Changing a minibinder against a DUF2442 domain-containing protein

The target is a DUF2442 domain-containing protein from Alphaproteobacteria.

Target sequence: MLVELRSGASVSFPVDKVQDLANARDEDLAEVEIVGDGIGLHWERLDVDFAVAGLAAGIFGTAKYMAA

Starting binder sequence: MSEAEKRALYRRFFRKFFRRVIALRGGGDPEPFGMFTRKDMRILREVKEESREEIPELDFESLSGEELALLAEVYREVLEEEVRKVRAAR

Folding the sequences together gives this model.
């Protein structure tokens, strides 16, 4: 999944490896909002939030999830 | 703004944020900071508002690709620092 910031820079992440997003429907994944002036992403239908900086750093979930 | 000045700005911001999230969770597990609850996101907005006078307007959506990479680096560094502090205090 690719999310483009207002600057033209983008954050790319493998949705199938991201906690709480991996099994989500495409319709729900498409309803993503950039929040906090770019600090986070919010999926309204899933009630999921991730830090943009965290996703860019390869942090896709809890330490337990990432270890699995 | 120089890279050093940006790094200092990002560090100050994330330190405030992580400390408050850790406090909200009762000193709990800070490791899921890739994922945030609605309460965590409320803290983010509060820290941004409080930082307005001390830190130039924060607009992470305006970052270049290089600035985004720096932001990610600082995020990881500050997270690790704050986790170490929590674990050392126990």
């Amino acid at each position: 999944m690719l999310v483009e910031l207002r600057s033209g820079a983008s954050v790319s992440f493998p949705v199938d490896k991201v906690q709480d997003l991996a099994n989500a429907r495409d319709e729900d994944l498409a309803e993503v909002e950039i929040v906090g002036d770019g600090i986070g992403l919010h999926w309204e239908r899933l009630d999921v939030d991730f830090a943009v900086a965290g996703l860019a750093a390869g942090i896709f979930g809890t330490a337990k999830y990432m270890a699995a | 703004m120089s890279e050093a000045e940006k790094r200092a700005l990002y560090r100050r911001f994330f330190r405030k944020f992580f400390r408050r999230v850790i406090a909200l969770r009762g000193g709990g597990d800070p490791e899921p900071f890739g994922m945030f609850t609605r309460k965590d996101m409320r803290i983010l907005r509060e820290v941004k508002e409080e930082s307005r006078e001390e830190i130039p307007e924060l607009d992470f959506e305006s970052l270049s690709g290089e600035e985004l990479a720096l932001l990610a680096e600082v995020y990881r560094e500050v997270l690790e620092e704050e986790v170490r502090k929590v674990r050392a205090a126990r």

All structures and outcomes here are computed predictions; nothing has been measured.

The first design changes binder Arg38 to Ser and Arg76 to Phe. Arg38, in helix 2, forms a salt bridge with target Asp47, while Arg76, in helix 3, hydrogen-bonds to the backbone of target Ala57. In silico, affinity declines relative to the starting design. The binder can no longer be placed reliably, so lost polar contacts are only a possible cause. As with every design that falls behind, both changes are discarded.

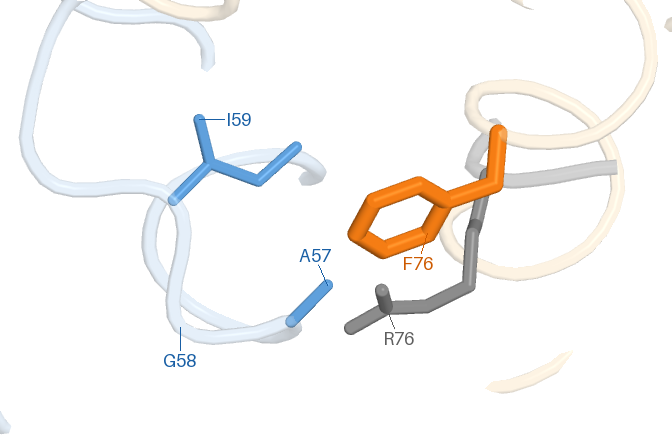
Arg76 to Phe, with the old side chain gray, the new one orange, and target Ala57, Gly58 and Ile59 blue. The close-ups each come from a single predicted structure, whose polar contacts are dashed; only those that persist from model to model count as bonds in the text.

In the binder's first loop, the next design changes Pro32 to Asp and Phe36 to Thr. The proline touches target Thr62; the phenylalanine lies against target Phe50 and Ala51 and shares a backbone hydrogen bond with Asp49. Carrying these changes, the binder is predicted to interact more strongly than the starting design. Asp32 still meets target Thr62, Thr36 keeps target Phe50, and binder Glu31 gains a backbone bond to target Ala63. The loop may settle more comfortably, and both changes are carried forward.

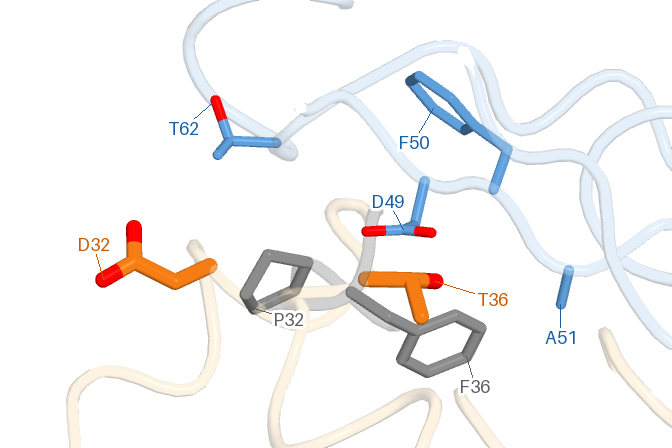
Phe36 to Thr and Pro32 to Asp, with target Asp49, Phe50, Ala51 and Thr62.

Binder Leu44 to Lys and Ala72 to Met alter two helix positions, the first touching target Ile39 and the second target Ala56 and Ala57. Should these changes be made, recognition is expected to deteriorate sharply from the best design so far. No dependable arrangement of the complex emerges. A charge against a nonpolar surface or extra bulk in a close fit could be responsible.

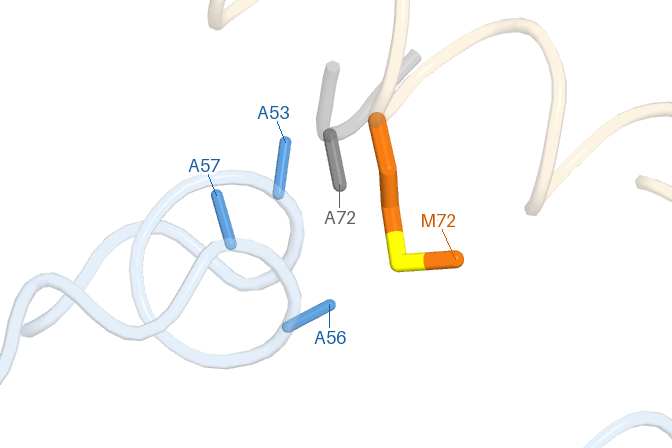
Ala72 to Met, with target Ala53, Ala56 and Ala57.

The next design changes Gly34 to Tyr and Leu71 to Tyr. The loop glycine only grazes the target around Ile59 and Thr62, and the helix 3 leucine rests on target Ala53. When the pair is modeled, the complex is destabilized. Tyr34 reaches target Ile59, Thr62 and Ala63, and Tyr71 retains the leucine's partner, but binder Glu31 loses its backbone bond. The added ring may displace the loop.

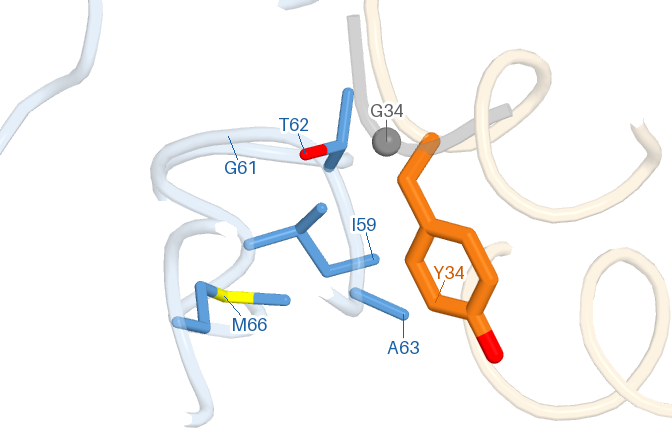
Gly34 to Tyr, with target Ile59, Thr62 and Ala63.

Glu31 to Leu replaces the binder residue whose backbone bonds to target Ala63, and Ala72 to Ser puts a hydroxyl beside target Ala56 and Ala57. Computed affinity falls below that of the best design so far. Leu31 makes no lasting contact, while Ser72 adds target Ala53. Either a released loop or a polar group among methyl groups could explain the decline.

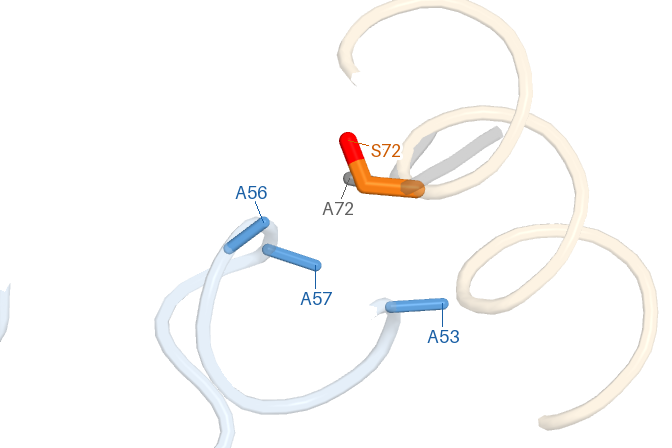
Ala72 to Ser, with target Ala53, Ala56 and Ala57.

Within binder helix 3, Leu68 to Phe accompanies Tyr75 to Phe. The leucine touches target Ala56, and the tyrosine covers target Ala51, Ala53, Gly54 and Ile59. With both phenylalanines, the binder forms a weaker predicted interaction than the best design so far. Phe68 extends to target Leu5, Val11 and Val52, and Phe75 keeps the tyrosine's partners, so the contacts do not explain the loss.

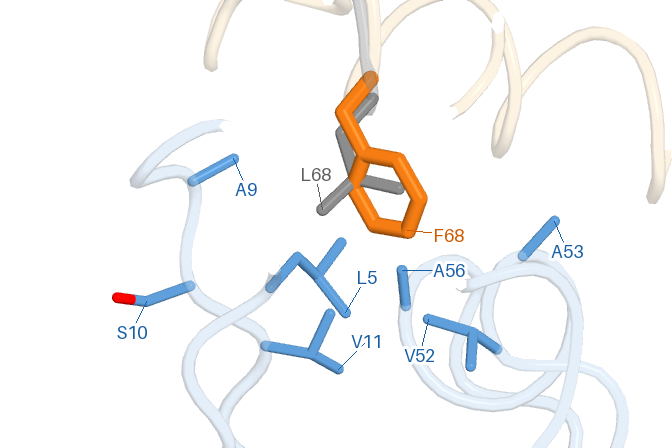
Leu68 to Phe, with target Leu5, Val11, Val52 and Ala56.

The same helix next receives Leu71 to Phe, over target Ala53, and Tyr75 to Thr, over the target patch around Gly54. With these changes, predicted recognition deteriorates greatly. Phe71 finds no new partner, and Thr75 reaches only target Ala53. Alanine and glycine offer a shallow surface that a broad ring can cover, and threonine is probably too short to do so.

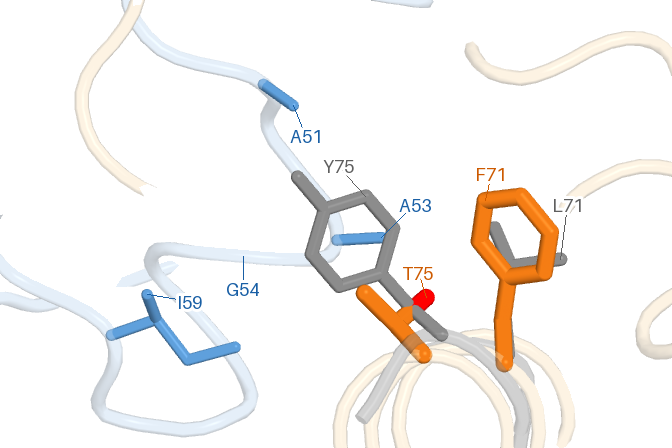
Tyr75 to Thr and Leu71 to Phe, with target Ala51, Ala53, Gly54 and Ile59.

Another design changes Phe60 to Gln, in the binder's second loop, and Leu68 to Met. The old residues touch target Ile39 and Ala56, respectively. The modeled complex is less stable than with the best design so far. Gln60 meets target Gly38 and Ile39, while Met68 shifts to target Val11 and Val52. A polar amide may be a poorer cover for isoleucine than an aromatic ring.

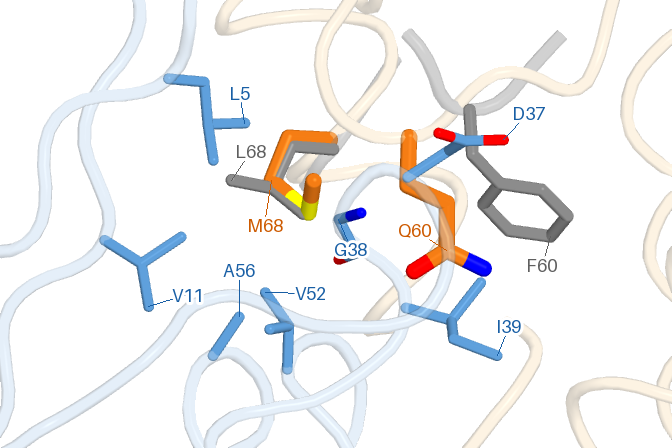
Leu68 to Met and Phe60 to Gln, with target Val11, Gly38, Ile39 and Val52.

Glu31 to Trp and Tyr75 to Arg revisit the binder's backbone link to target Ala63 and its ring over target Ala51, Ala53, Gly54 and Ile59. In silico, affinity drops far below that of the best design so far. Trp31 lies against target Ile59 and Ala63 and bonds to the Gly61 backbone, but Arg75 keeps only target Ala53 and Gly54. A flexible, charged side chain likely suits this nonpolar patch poorly.

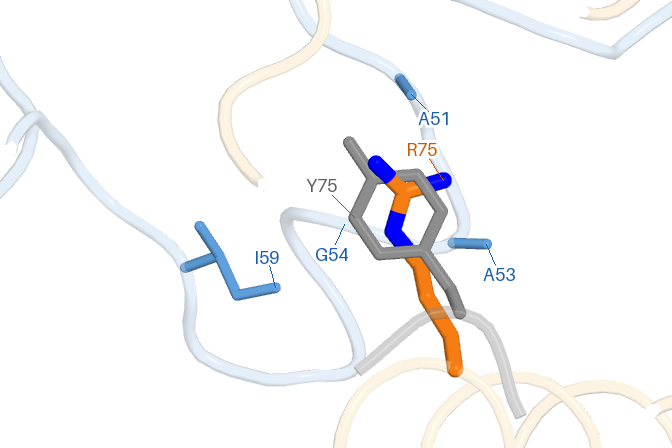
Tyr75 to Arg, with target Ala51, Ala53, Gly54 and Ile59.

The next design changes Met35 to Arg and Glu61 to Ala, one in each binder loop. The methionine touches target Gln19, Phe50, Gly61 and Thr62. The glutamate pairs with target Arg6 and bonds through its backbone to Ser7, but sits near the like charge of Asp37. Carrying both changes, the binder is predicted to interact far more strongly than the best design so far. Arg35 forms a salt bridge with target Asp20 and a hydrogen bond to the Asp49 backbone, while Ala61 touches target Asp37 without repulsion. Better charge matching at either site could account for the gain, and both changes are kept.

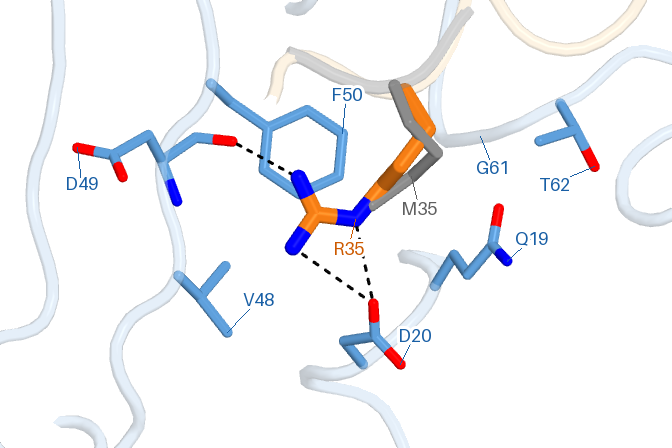
Met35 to Arg, with target Gln19, Asp20, Asp49 and Phe50.

In binder helix 2, Arg45 to Leu is combined with Glu54 to Asp. The arginine leans on target Ile39, and the glutamate has no consistent partner. Should these changes be made, recognition is expected to improve. Leu45 settles on target Val35, Asp54 remains unengaged, and binder Arg38 gains a salt bridge with target Asp49. The nonpolar pairing is a plausible contributor, although it is not tested alone. This becomes the best design so far.

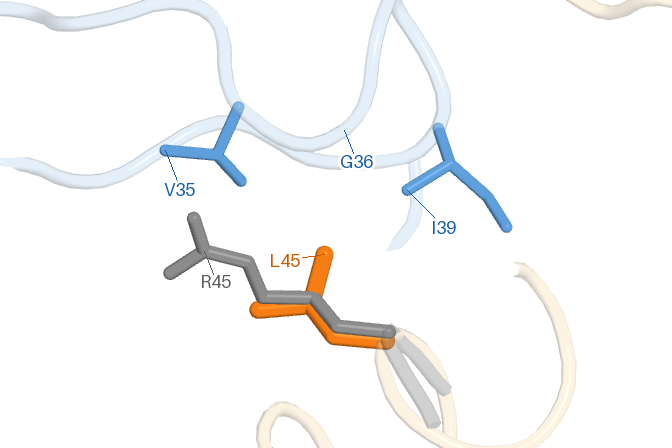
Arg45 to Leu, with target Val35, Gly36 and Ile39.

Lys48 to Gln and Pro56 to Arg come next. The helix 2 lysine lies along target Gly36 and Ile39 and forms a salt bridge with Asp37; the loop proline makes no regular contact. When the changes are modeled, the complex is destabilized. Gln48 bonds to the backbone of target Gly36, and Arg56 finds no partner. A neutral hydrogen bond may not repay the lost charge pair.

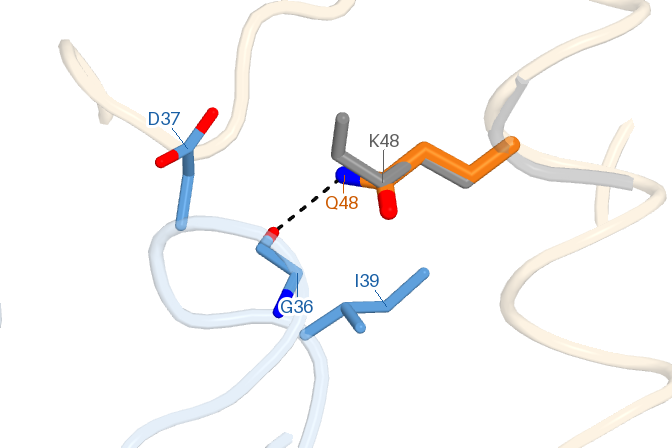
Lys48 to Gln, with target Gly36, Asp37 and Ile39.

Arg35 to Phe replaces the binder's partner for target Asp20 and Asp49, while Tyr75 to Phe removes the hydroxyl from the ring over target Ala51 and its neighbors. Computed affinity declines steeply from the best design so far. Phe35 sits among target Gln19, Phe50 and Phe60 without the arginine's polar bonds, and Phe75 loses target Ala51. Nonpolar contact alone seems insufficient at binder position 35, though either change may contribute.

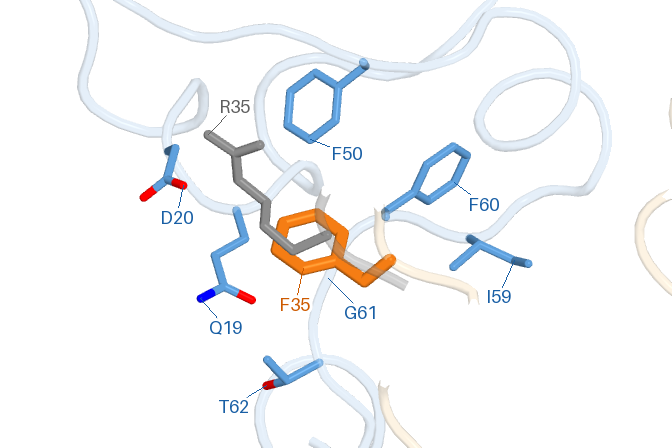
Arg35 to Phe, with target Gln19, Asp20, Phe50 and Phe60.

The following design changes Lys48 to Met, at the salt bridge with target Asp37, and Leu71 to Gln, over target Ala53. So changed, the binder has a weaker predicted hold than the best design so far. Met48 keeps target Gly36 and Ile39 but cannot pair with the aspartate, and Gln71 scarcely reaches the alanine. Losing either the charge or the nonpolar cover could be costly.

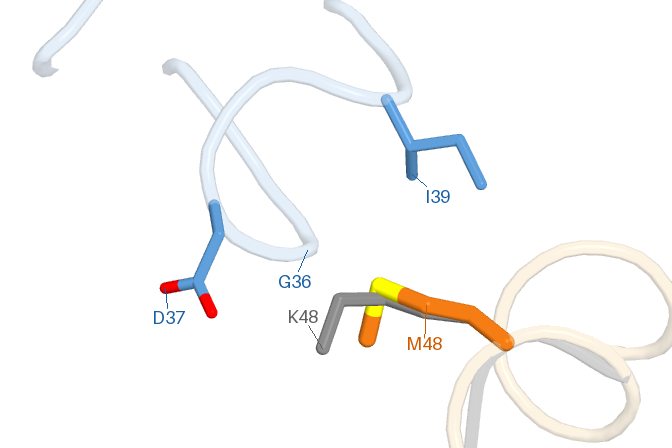
Lys48 to Met, with target Gly36, Asp37 and Ile39.

Ala72 to Leu and Tyr75 to Phe affect neighboring turns of binder helix 3, which face target Ala56 and Ala57 and the patch around Gly54. If both are made, recognition is predicted to suffer severely. Leu72 touches only target Ala56, Phe75 loses target Ala51, and binder Leu71 and Arg76 also lose contacts. The larger leucine may prop the helix away from the surface.

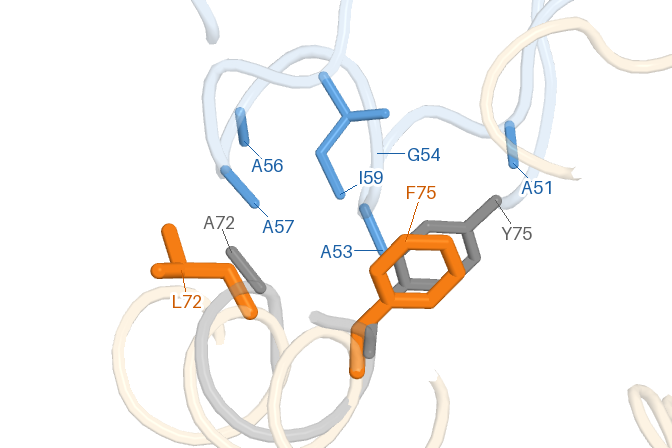
Tyr75 to Phe and Ala72 to Leu, with target Ala51, Gly54, Ala56 and Ala57.

Ala61 to Asn is then paired with Ala72 to Leu. Binder Ala61 touches target Asp37 and shares a backbone bond with Ser7, while binder Ala72 fits against target Ala56 and Ala57. When modeled, this complex is greatly destabilized. Asn61 loses the backbone bond, Leu72 meets target Ala53 and Ala56, and binder Leu71, Tyr75 and Arg76 all give up contacts. Seeing the same losses with the tyrosine intact supports crowding by the leucine.

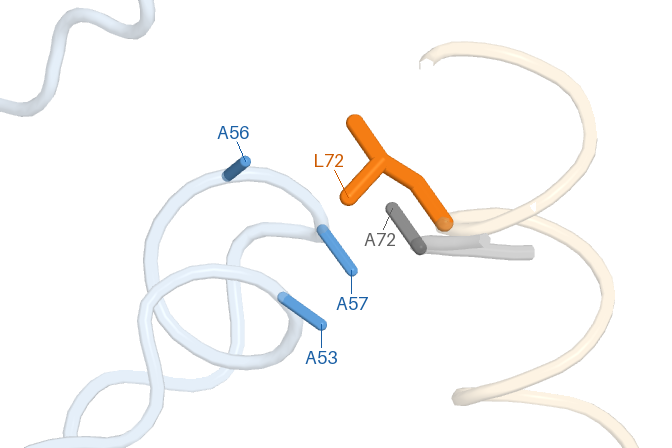
Ala72 to Leu, with target Ala53, Ala56 and Ala57.

Lys48 to Gln and Ala61 to Ser change binder residues that both touch target Asp37, the lysine through its charge. In silico, affinity is lower than for the best design so far. Gln48 again trades the salt bridge for a bond to target Gly36, and Ser61 lacks the backbone bond to target Ser7. The missing positive charge is common to all the Lys48 variants, suggesting that it matters.

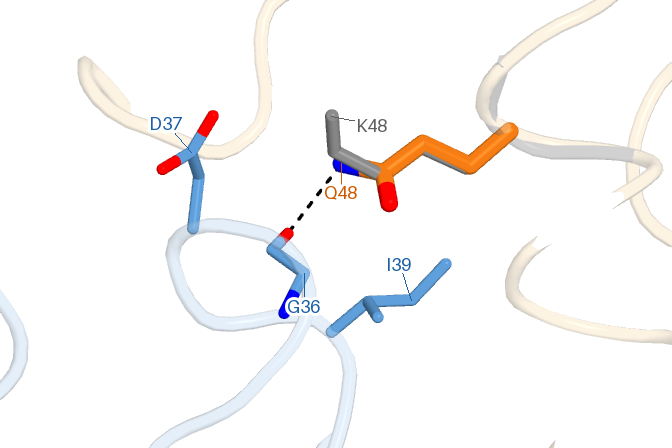
Lys48 to Gln, beside target Gly36, Asp37 and Ile39.

Arg35 to Glu reverses the binder charge facing target Asp20, and Leu44 to Ile reshapes a side chain on target Ile39 and Ala51. Carrying these, the binder forms a far weaker predicted interaction than the best design so far. Glu35 touches target Thr62 and lies near Asp20, while Ile44 keeps only target Ile39. Repulsion between the acids probably compounds the loss of the salt bridge.

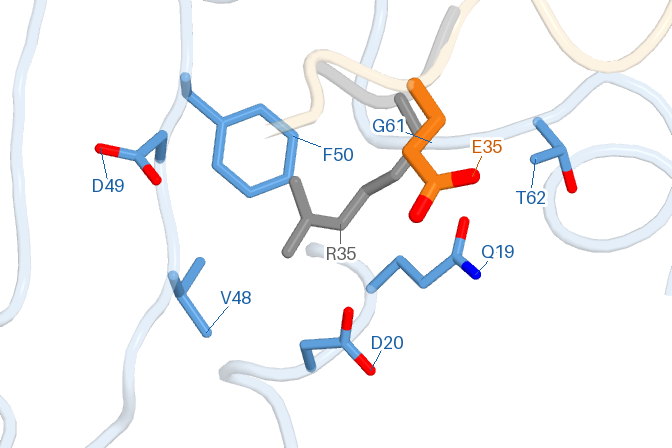
Arg35 to Glu, with target Asp20, Asp49 and Thr62.

Another design changes Arg35 to Asn and Thr36 to Pro. The arginine bonds to target Asp20 and Asp49; the threonine touches target Phe50 and bonds to the Ala51 backbone. Modeling the pair yields a less stable complex. Asn35 finds backbone bonds to target Ala51, Ile59 and Gly61, and Pro36 rests on target Ala51. These apparently do not offset the salt bridges lost from binder positions 35 and 38.

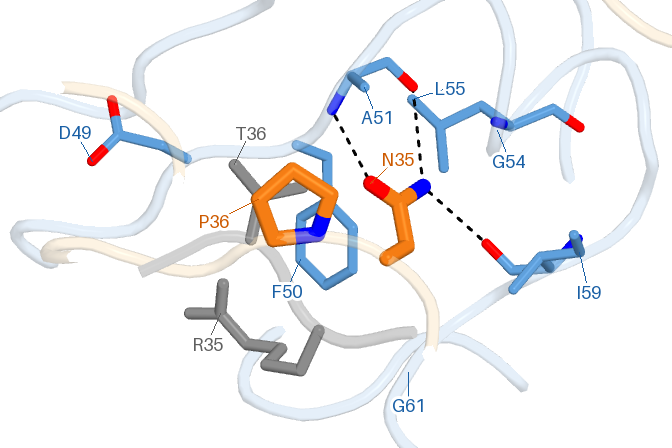
Arg35 to Asn and Thr36 to Pro, with target Phe50, Ala51, Ile59 and Gly61.

The best design overall carries Pro32 to Asp, Met35 to Arg, Phe36 to Thr, Arg45 to Leu, Glu54 to Asp and Glu61 to Ala. It is predicted to bind far better than the starting design, with a confidently modeled interface.

Final binder sequence: MSEAEKRALYRRFFRKFFRRVIALRGGGDPEDFGRTTRKDMRILLEVKEESREDIPELDFASLSGEELALLAEVYREVLEEEVRKVRAAR

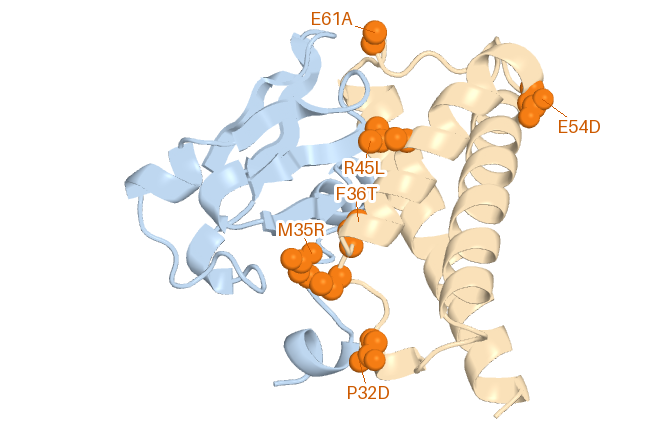
The whole final complex, with the target pale blue, the binder pale orange, and side chains that differ from the start as orange spheres.

Because changes come in pairs, the preferences of single positions remain inferences. The predictions favor a binder that complements the target's acids: Arg35 facing target Asp20, Arg38 facing target Asp49, and Lys48 facing target Asp37, with a small, uncharged alanine nearby at binder position 61. They also favor loops that bond to the target's backbone, as binder Glu31, Thr36 and Ala61 do.

Elsewhere, the predictions favor close nonpolar contact. Binder Leu44, Leu45 and Phe60 cover the target surface around Val35 and Ile39. In helix 3, Leu71, a small Ala72 and the broad ring of Tyr75 fit the target's alanine-rich face. The predictions argue against placing acids near target Asp20 or Asp37, neutralizing binder Arg35 or Lys48, enlarging binder Gly34 or Ala72, and replacing binder Tyr75, even with phenylalanine.